Fitting an antibody to the sheet and loops of RaiA

The site on RaiA, a ribosome-associated translation inhibitor from Sinomicrobium, posed a problem of mixed chemistry. Nonpolar side chains lay among charged ones on its strands, an adjoining proline-glycine-proline loop offered little but rings and backbone, and a helix end stood alongside. A binder had to cover greasy patches without stranding polar groups away from water.

The target sequence: MKTDVHFVKLNTSKRIEDLTVKKIDTLTKKFDWVIKADVFFKQDPSSDGKGKICEIHLSVPGPEIFASSDKTSFEASLAETLDSIRKQLNKRKQQLNPR

The starting antibody Fv: VH: QVQLVQSGAEVKKPGSSVKVSCKASGGTSDNIILSWVRQAPGQGLEWMGWIITKSGLTNYAQKFQGRVIITADESSNTAYMELNSLKSEDTAVYYCAKMTFFTPVGGGGGNEQALSIWGQGTMVTVSS VL: DIVLTQTPLSLPVSLGDQASISCRSSQSLDDYNGNNSLHWYLQKPGQSPKLLIYKASNLASGVPDRFSGSGSGTDFTLKISRVEAEDLGVYFCSQNVDFPLLTFGAGTKLELK

Computed backbone of the complex, before any changes:
Amino acid sequence: MKTDVHFVKLNTSKRIEDLTVKKIDTLTKKFDWVIKADVFFKQDPSSDGKGKICEIHLSVPGPEIFASSDKTSFEASLAETLDSIRKQLNKRKQQLNPR
Amino acid sequence: QVQLVQSGAEVKKPGSSVKVSCKASGGTSDNIILSWVRQAPGQGLEWMGWIITKSGLTNYAQKFQGRVIITADESSNTAYMELNSLKSEDTAVYYCAKMTFFTPVGGGGGNEQALSIWGQGTMVTVSS
Amino acid sequence: DIVLTQTPLSLPVSLGDQASISCRSSQSLDDYNGNNSLHWYLQKPGQSPKLLIYKASNLASGVPDRFSGSGSGTDFTLKISRVEAEDLGVYFCSQNVDFPLLTFGAGTKLELK
Repeated sequence: MKTDVHFVKLNTSKRIEDLTVKKIDTLTKKFDWVIKADVFFKQDPSSDGKGKICEIHLSVPGPEIFASSDKTSFEASLAETLDSIRKQLNKRKQQLNPR
Repeated sequence: QVQLVQSGAEVKKPGSSVKVSCKASGGTSDNIILSWVRQAPGQGLEWMGWIITKSGLTNYAQKFQGRVIITADESSNTAYMELNSLKSEDTAVYYCAKMTFFTPVGGGGGNEQALSIWGQGTMVTVSS
Repeated sequence: DIVLTQTPLSLPVSLGDQASISCRSSQSLDDYNGNNSLHWYLQKPGQSPKLLIYKASNLASGVPDRFSGSGSGTDFTLKISRVEAEDLGVYFCSQNVDFPLLTFGAGTKLELK
């Protein structure tokens, strides 16, 4: 499964990229129907002391799985976004394997 | 650009089975979602099922559940659709089609999914 | 199950006419991300279907800008500003919101008067 990490109008960070790929690979190990992941890190200077945005798009059968978080650090945004992605993955799994 | 090339036309008797192949060429061995869609003469398009080629996970339309088997051979980049217990109403052109995920540039939108690449079709005629 | 109803089923035109084709869904096609998972295909005589428009309004690669798509929720429209001979054929709408199912409308045949 391919994970592309994008830094939108930001300097790249190998540390954040490696962390993101590792976390997504771990999360998606038991969901072998995930086709690819696209992750976007953005900064919004007009946010209330936040503005470190993480977006994750998973290409899956059916509608995409998407989440976004806006926190004070990219690490915090990544963690919250991944939690939302996990919940959606579990729901989609039930739809792919109905009882 | 990826191309989907299907096996040739077949003439079958009622009660027999057919297995149509769909080979992906001109691309990499990517994990893809491949759908099978049929079209009876003068009729519309009817979705039969899909497969995720690397995992082998399938889903079938209820109408075909129990009669259709969709498989993939990752080593040859070839998918197969087998339809059992053929009847005259199974006379149709059978298409394979690849789902494309259109990633938004720069983020800020959703991936789009559509059947973007279609095989040339395989005519299956069921007659006694 | 989501039912897609296309109107008209047959649309006779002269070259150069404007054309408008409707697809109505029995349920909303909005996903949770604000996308409309409604797509349009053209099948020319003797050919495989080809993708024209994805997600209601986005033109596929190589599709001329005389084609446009619009709509949201349950009501979608494909328009051709000036019909050319290469545009003749059957137009199908499709949806994949009713996962894992994928369904098609019955088609609209665009043909010369």

All structures and outcomes here came from prediction, and none was measured at the bench. Numbering is sequential along each chain, rather than by an antibody scheme, and residues without a heavy-chain or light-chain label belong to the target. Each design was built on the current lead, the best so far, and compared with it.

The first design changed light-chain phenylalanine 99 to histidine. The phenylalanine, in CDR-L3, lay between the target's loop at Pro61 and Gly62 and its helix at Arg92, Gln95 and Leu96. With histidine, predicted engagement was preserved. The smaller, more polar ring gave up Pro61 and Leu96 and reached Pro63, apparently an even trade.

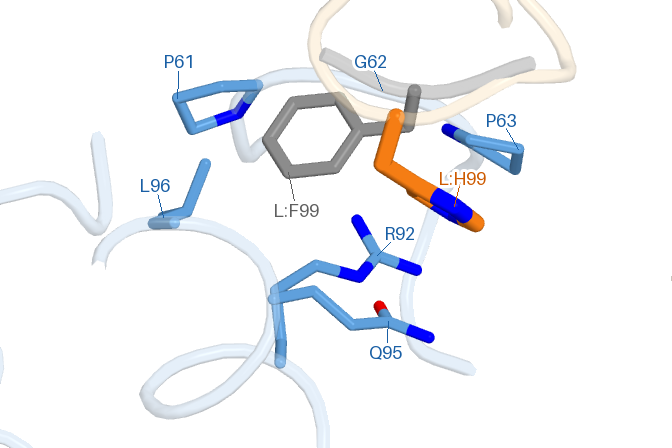
Light-chain phenylalanine 99 to histidine near Pro61, Pro63 and Arg92, with the old side chain gray, the new one orange and target residues blue. Throughout, dashed lines are the polar contacts of just the one model drawn; the description keeps to bonds found in a majority of the models.

Heavy-chain isoleucine 52 to methionine altered a CDR-H2 residue resting against Trp33 and Pro61. This design underperformed the lead in the prediction. Methionine kept both partners and added Ile35, and heavy-chain Asn111 settled against Ser59, but heavy-chain Ile33 lost Ile35. The longer, flexible chain may have displaced a neighbor rather than filled a gap.

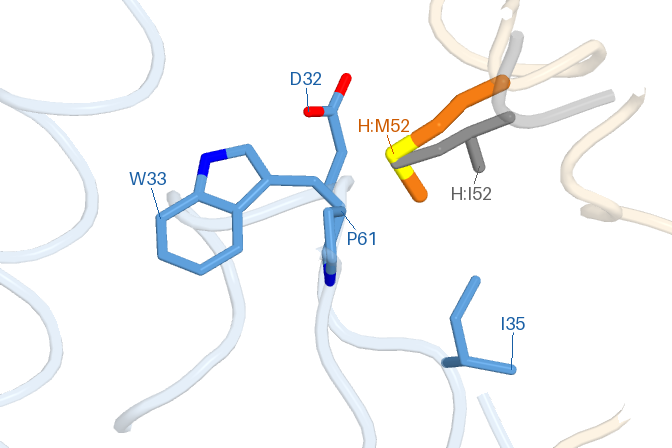
Heavy-chain isoleucine 52 to methionine, with Trp33, Ile35 and Pro61.

Heavy-chain asparagine 59, which only grazed Leu96 from CDR-H2, was changed to tyrosine. That left an equally good predicted binder. The ring came no more firmly against Leu96, so its bulk seemed to find little use, although heavy-chain Ile52 picked up Ile35.

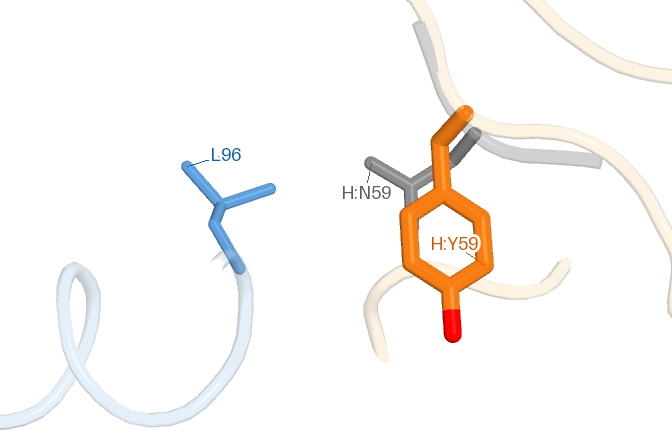
Heavy-chain asparagine 59 to tyrosine, with Leu96.

Light-chain phenylalanine 99 to tyrosine added a hydroxyl to the ring between loop and helix. The computed consequence was preserved binding. Tyrosine exchanged Pro61 for Pro63 and hydrogen-bonded to Arg92 and Gln95. Such bonds may only have replaced those the polar groups already made with water.

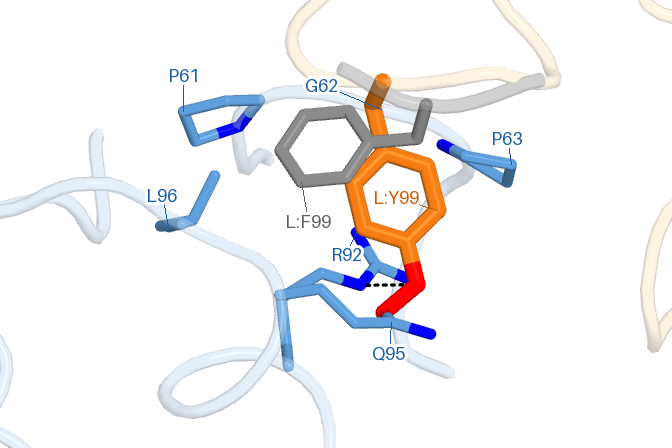
Light-chain phenylalanine 99 to tyrosine, with Pro63, Arg92 and Gln95.

Light-chain serine 37 to tyrosine replaced a CDR-L1 residue that had no lasting contact with the target. Engagement was predicted to improve, and this design became the current lead. Tyrosine lay against Pro63 and hydrogen-bonded to the backbone of Glu64, while light-chain Asn33 lost its bond to that glutamate. Heavy-chain Pro104 also met Asp38 and Phe40. The ring probably supplied reach that serine lacked, covering the proline while delivering a hydroxyl to the main chain.

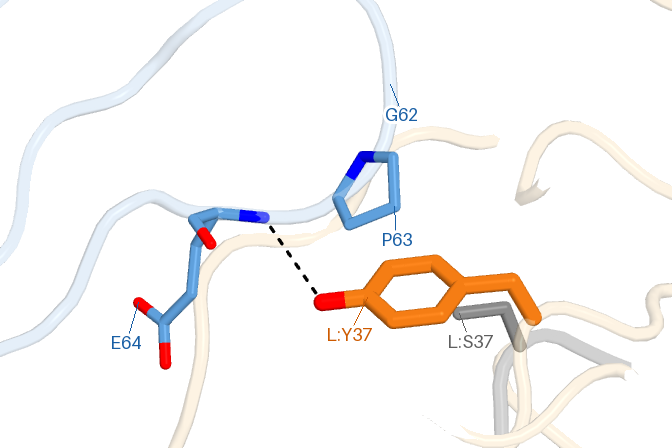
Light-chain serine 37 to tyrosine, with Gly62, Pro63 and Glu64.

Another design combined heavy-chain asparagine 59 to phenylalanine, phenylalanine 101 to proline and asparagine 111 to aspartate. Position 59 had skimmed Leu96; in CDR-H3, position 101 had covered Ile35 and Ser59, and position 111 had hydrogen-bonded to Ser59 and Glu64. The set was predicted to fall short of the lead. The new phenylalanine found Pro98 and light-chain Asp31 met Pro63, but the proline kept only Ile35 and the aspartate disengaged. Repulsion from Glu64 and lost aromatic cover were both plausible, and could not be separated.

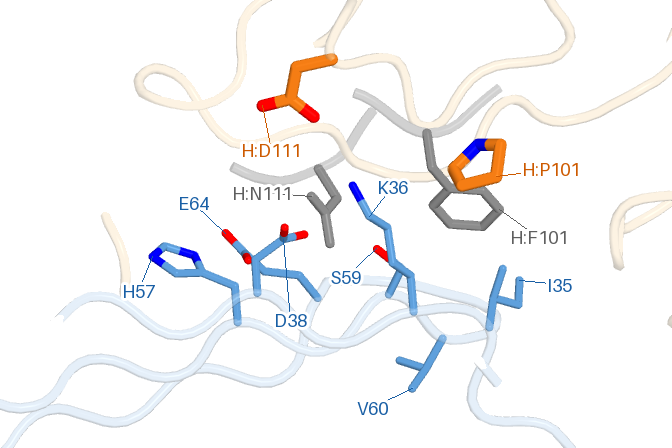
Heavy-chain phenylalanine 101 to proline and asparagine 111 to aspartate, with Ile35, Ser59 and Glu64.

Light-chain valine 97, in CDR-L3 at the fringe of Pro63, became tyrosine. The modelled binder was as good as before. The ring leaned on Pro63, and heavy-chain Gln113 bonded to the Gly62 backbone. With light-chain Tyr37 already on that proline, further cover may have had little to add.

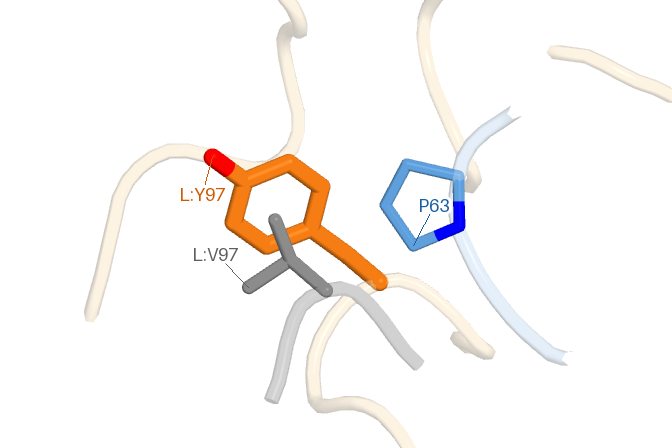
Light-chain valine 97 to tyrosine, with Pro63.

Light-chain phenylalanine 99 to tryptophan enlarged the side chain spanning Pro61, Gly62 and the helix. Binding was predicted to hold steady. The indole retained the old partners and extended to Trp33, suggesting that contact area was not what limited this position.

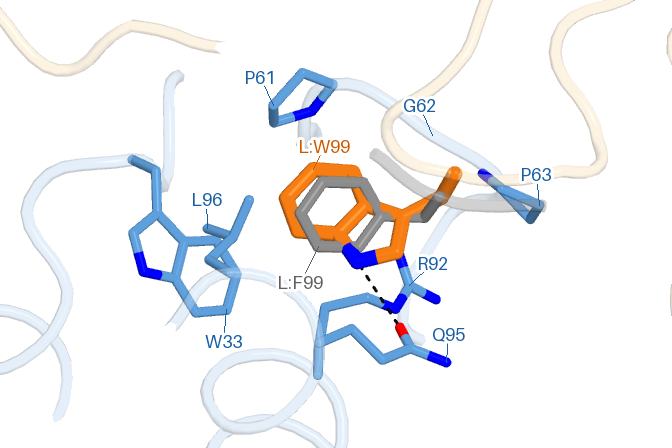
Light-chain phenylalanine 99 to tryptophan, with Trp33, Pro61, Arg92 and Leu96.

Heavy-chain asparagine 111 to arginine came together with light-chain asparagine 35 to arginine and tyrosine 37 to phenylalanine. The first had bonded to Ser59 and Glu64, the second had brushed Glu64, and the tyrosine had held Pro63 and the Glu64 backbone. Predicted engagement was impaired. Heavy-chain Arg111 formed a salt bridge with Asp38, kept a bond to Ser59 and lay along His57 and Glu64, while light-chain Arg35 paired with Glu64. The phenylalanine, however, lost its hold. The missing hydroxyl may have outweighed the exposed ion pairs, though the arginines could have carried costs of their own.

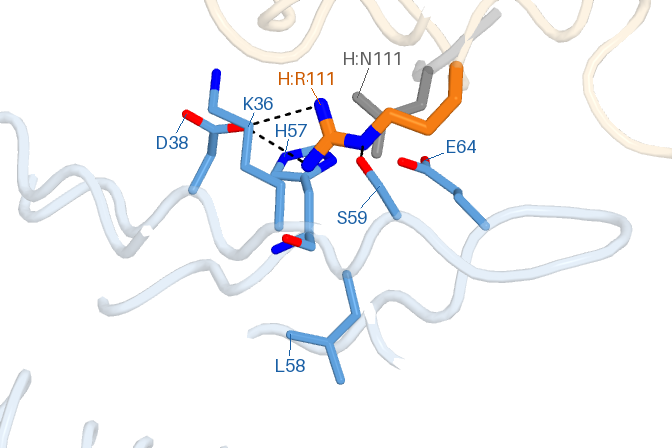
Heavy-chain asparagine 111 to arginine, with Asp38, His57, Ser59 and Glu64.

Light-chain tyrosine 37 to glutamine, asparagine 96 to tyrosine and valine 97 to isoleucine were made together. The tyrosine had gripped Pro63 and Glu64, while the other two only skirted the same loop. In the prediction this design trailed the lead. Light-chain Tyr96 reached Gly62 and heavy-chain Gln113 bonded to the backbone of Val60 and Gly62, but neither the new glutamine nor the isoleucine stayed in contact. Loss of the tyrosine's grip was again a likely contributor, though it was not tested alone.

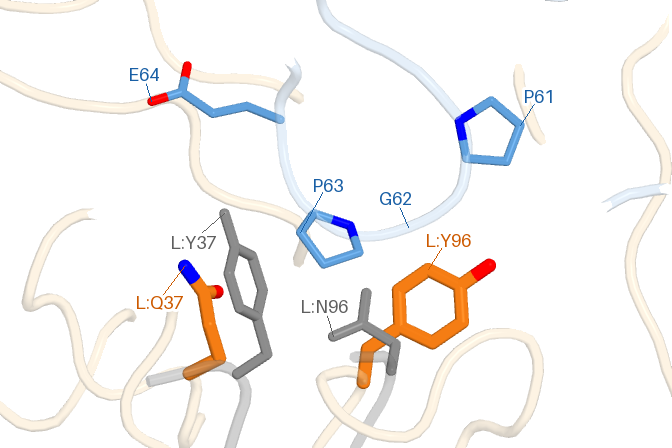
Light-chain asparagine 96 to tyrosine and tyrosine 37 to glutamine, with Gly62, Pro63 and Glu64.

Heavy-chain glutamine 113 to tyrosine changed a CDR-H3 residue then only loosely near Val60, Gly62 and Glu64. It gave a binder of similar predicted strength. The ring settled on Gly62, which, having no side chain, probably offered little surface to bury.

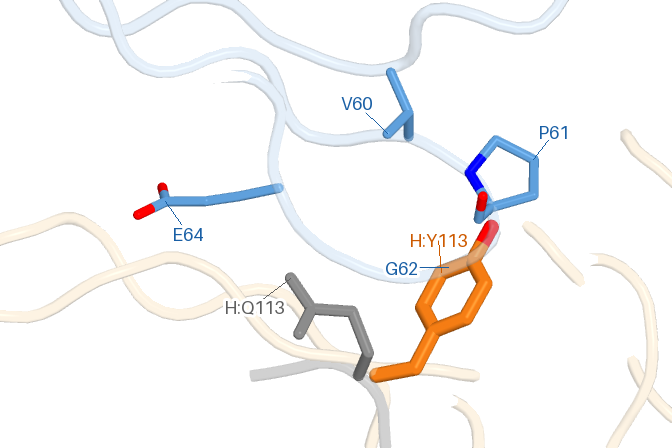
Heavy-chain glutamine 113 to tyrosine, with Val60, Gly62 and Glu64.

Heavy-chain phenylalanine 101 to serine and glycine 109 to phenylalanine were joined with light-chain phenylalanine 99 to leucine. These positions had, respectively, covered Ile35 and Ser59, grazed His57, and bridged loop and helix. The computed consequence was weakened binding. Neither new heavy-chain residue held the target, although heavy-chain Asn111 moved against Glu64. The leucine kept most of its predecessor's partners, trading Leu96 for Pro63. Uncovering Ile35 was a reasonable suspect, as was stiffening the glycine-rich CDR-H3.

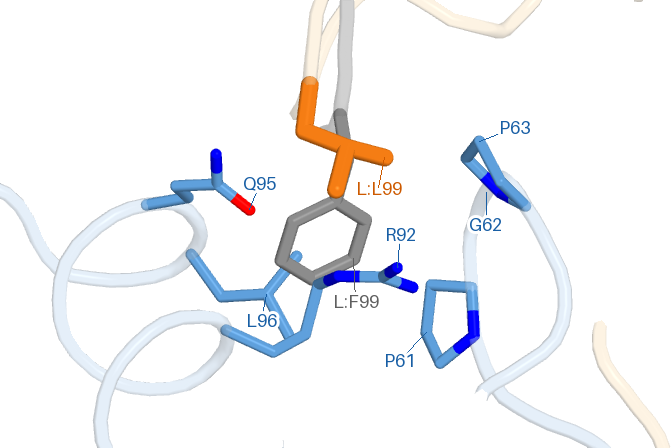
Light-chain phenylalanine 99 to leucine, with Pro61, Pro63, Arg92 and Leu96.

Heavy-chain isoleucine 33 to leucine, leucine 57 to methionine and threonine 103 to valine formed another set. The isoleucine, in CDR-H1, had touched Ile35 and Pro61, the leucine Trp33 and Leu96, and the threonine, faintly, His6, Lys36 and Asp38. Engagement was predicted to be enhanced, making this the current lead. The new leucine kept only Pro61 and methionine retained both partners, while valine sat against Asp38, Phe40 and His57, taking over the first two from heavy-chain Pro104. Light-chain Asp31 also met Pro63. A methyl in place of a hydroxyl plausibly suited this partly aromatic surface, but the gain belonged to the set as a whole.

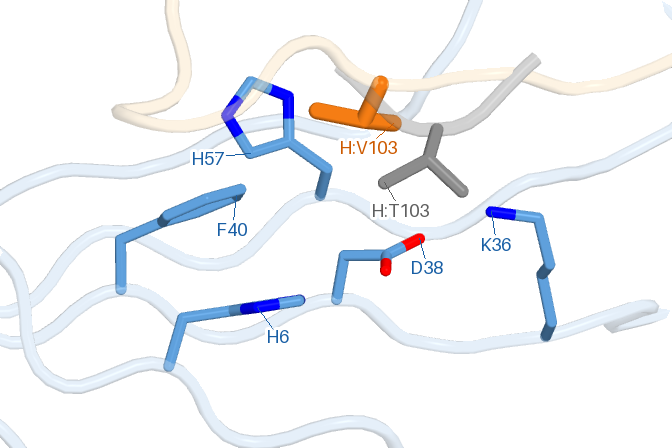
Heavy-chain threonine 103 to valine, with Asp38, Phe40 and His57.

Light-chain phenylalanine 99 to alanine removed the ring lying against Pro61, Gly62, Arg92, Gln95 and Leu96. This design was predicted to outperform the lead and took its place. Alanine made only glancing contact with those residues, so the contacts did not explain the gain. Since exchanging one ring for another had changed little, bulk here may have been dispensable, and removing it perhaps let the surrounding loops seat better.

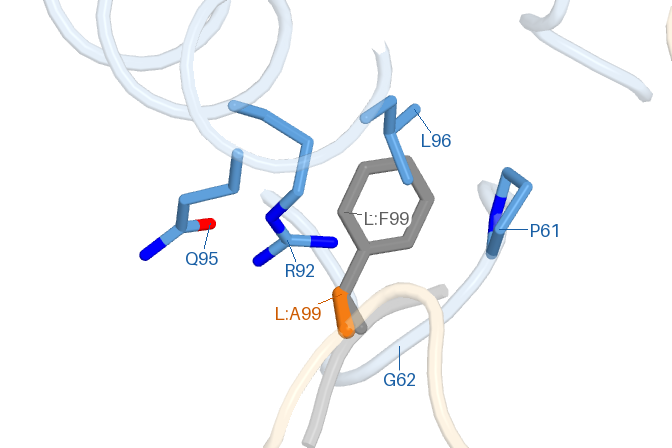
Light-chain phenylalanine 99 to alanine, with Pro61, Gly62, Arg92, Gln95 and Leu96.

Heavy-chain glycine 109, by then without a persistent target contact, was changed to arginine. The result was an equally good predicted binder. Arginine lay against Phe66 but formed no salt bridge, and the contact may just have repaid the cost of ordering a long side chain.

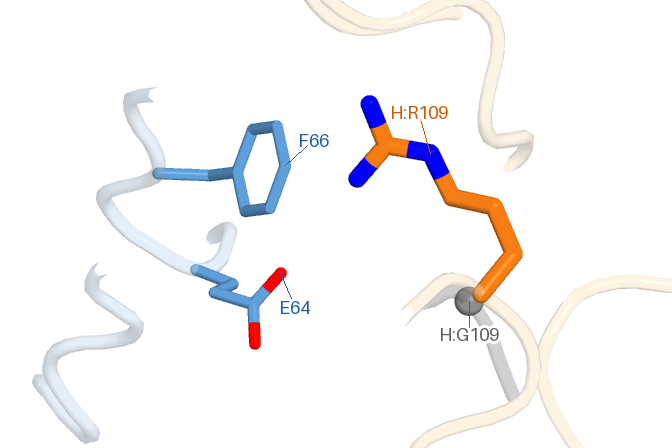
Heavy-chain glycine 109 to arginine, with Glu64 and Phe66.

Light-chain aspartate 31 to asparagine neutralized a CDR-L1 residue resting on Pro63. Computed binding was preserved. Asparagine kept that contact, which presumably depended more on shape than charge. Light-chain Tyr37 lost its bond to the Glu64 backbone, so that bond alone was probably not the tyrosine's whole value.

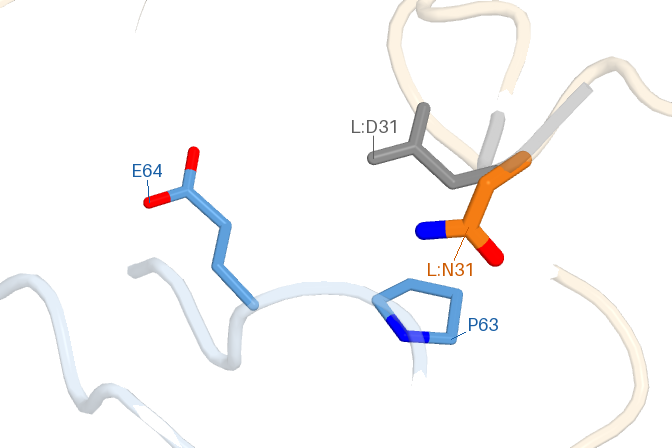
Light-chain aspartate 31 to asparagine, with Pro63 and Glu64.

Heavy-chain methionine 57 to lysine put a charge where the side chain had touched Trp33 and Leu96. Predicted engagement stayed about the same. Lysine kept Trp33, met Asp32 and hydrogen-bonded to Asn97, but left Leu96. Heavy-chain Asn31 and Ser55 bonded to the backbone of Ile35 and Asp32, respectively, and heavy-chain Leu33 reached Ile35, while light-chain Val97 lost Pro63. Polar gains seemed to balance nonpolar losses.

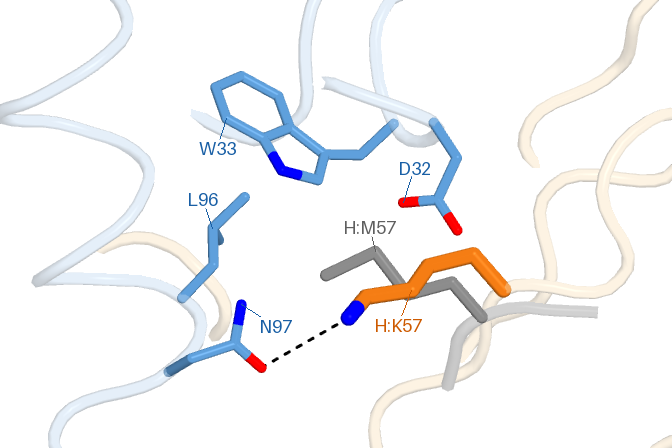
Heavy-chain methionine 57 to lysine, with Asp32, Trp33, Leu96 and Asn97.

The best design overall carried light-chain serine 37 to tyrosine and phenylalanine 99 to alanine, with heavy-chain isoleucine 33 to leucine, leucine 57 to methionine and threonine 103 to valine. It was predicted to bind far better than the start, through a confidently modelled interface.

Its sequence: VH: QVQLVQSGAEVKKPGSSVKVSCKASGGTSDNILLSWVRQAPGQGLEWMGWIITKSGMTNYAQKFQGRVIITADESSNTAYMELNSLKSEDTAVYYCAKMTFFVPVGGGGGNEQALSIWGQGTMVTVSS VL: DIVLTQTPLSLPVSLGDQASISCRSSQSLDDYNGNNYLHWYLQKPGQSPKLLIYKASNLASGVPDRFSGSGSGTDFTLKISRVEAEDLGVYFCSQNVDAPLLTFGAGTKLELK

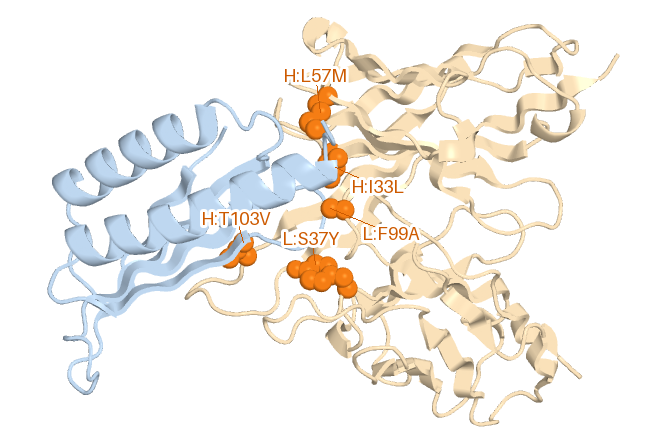
The final complex, with the target pale blue, the binder pale orange and side chains differing from the start as orange spheres.

The predictions favored enclosing the target's Pro61 to Glu64 loop. On one side, light-chain position 37 did best with tyrosine, a ring for Pro63 and a hydroxyl for the Glu64 backbone. On the other, heavy-chain Leu33 and Trp50 covered Pro61, with branched Ile52, preferred over methionine, against Trp33 and Ile35. Heavy-chain position 57 accepted methionine or lysine, both long enough to lie along Trp33.

Across the strands, the favored design used an aromatic at heavy-chain 101 for Ile35, Ser59 and Val60, and a small nonpolar residue at 103 for Asp38, Phe40 and His57. The backbone of heavy-chain Gly106 and Gly108 bonded to Lys42 and Glu55, and neutral amides at 111 and 113 engaged Glu64. Near the helix, the predictions preferred alanine at light-chain 99, with neighboring light-chain Pro100 against Leu96.

They argued against giving up light-chain Tyr37 or heavy-chain Phe101, or putting a charge at heavy-chain 111, though that evidence came entirely from combined replacements. Extra rings, hydrogen bonds and charges around the rim generally added contacts without improving predicted binding.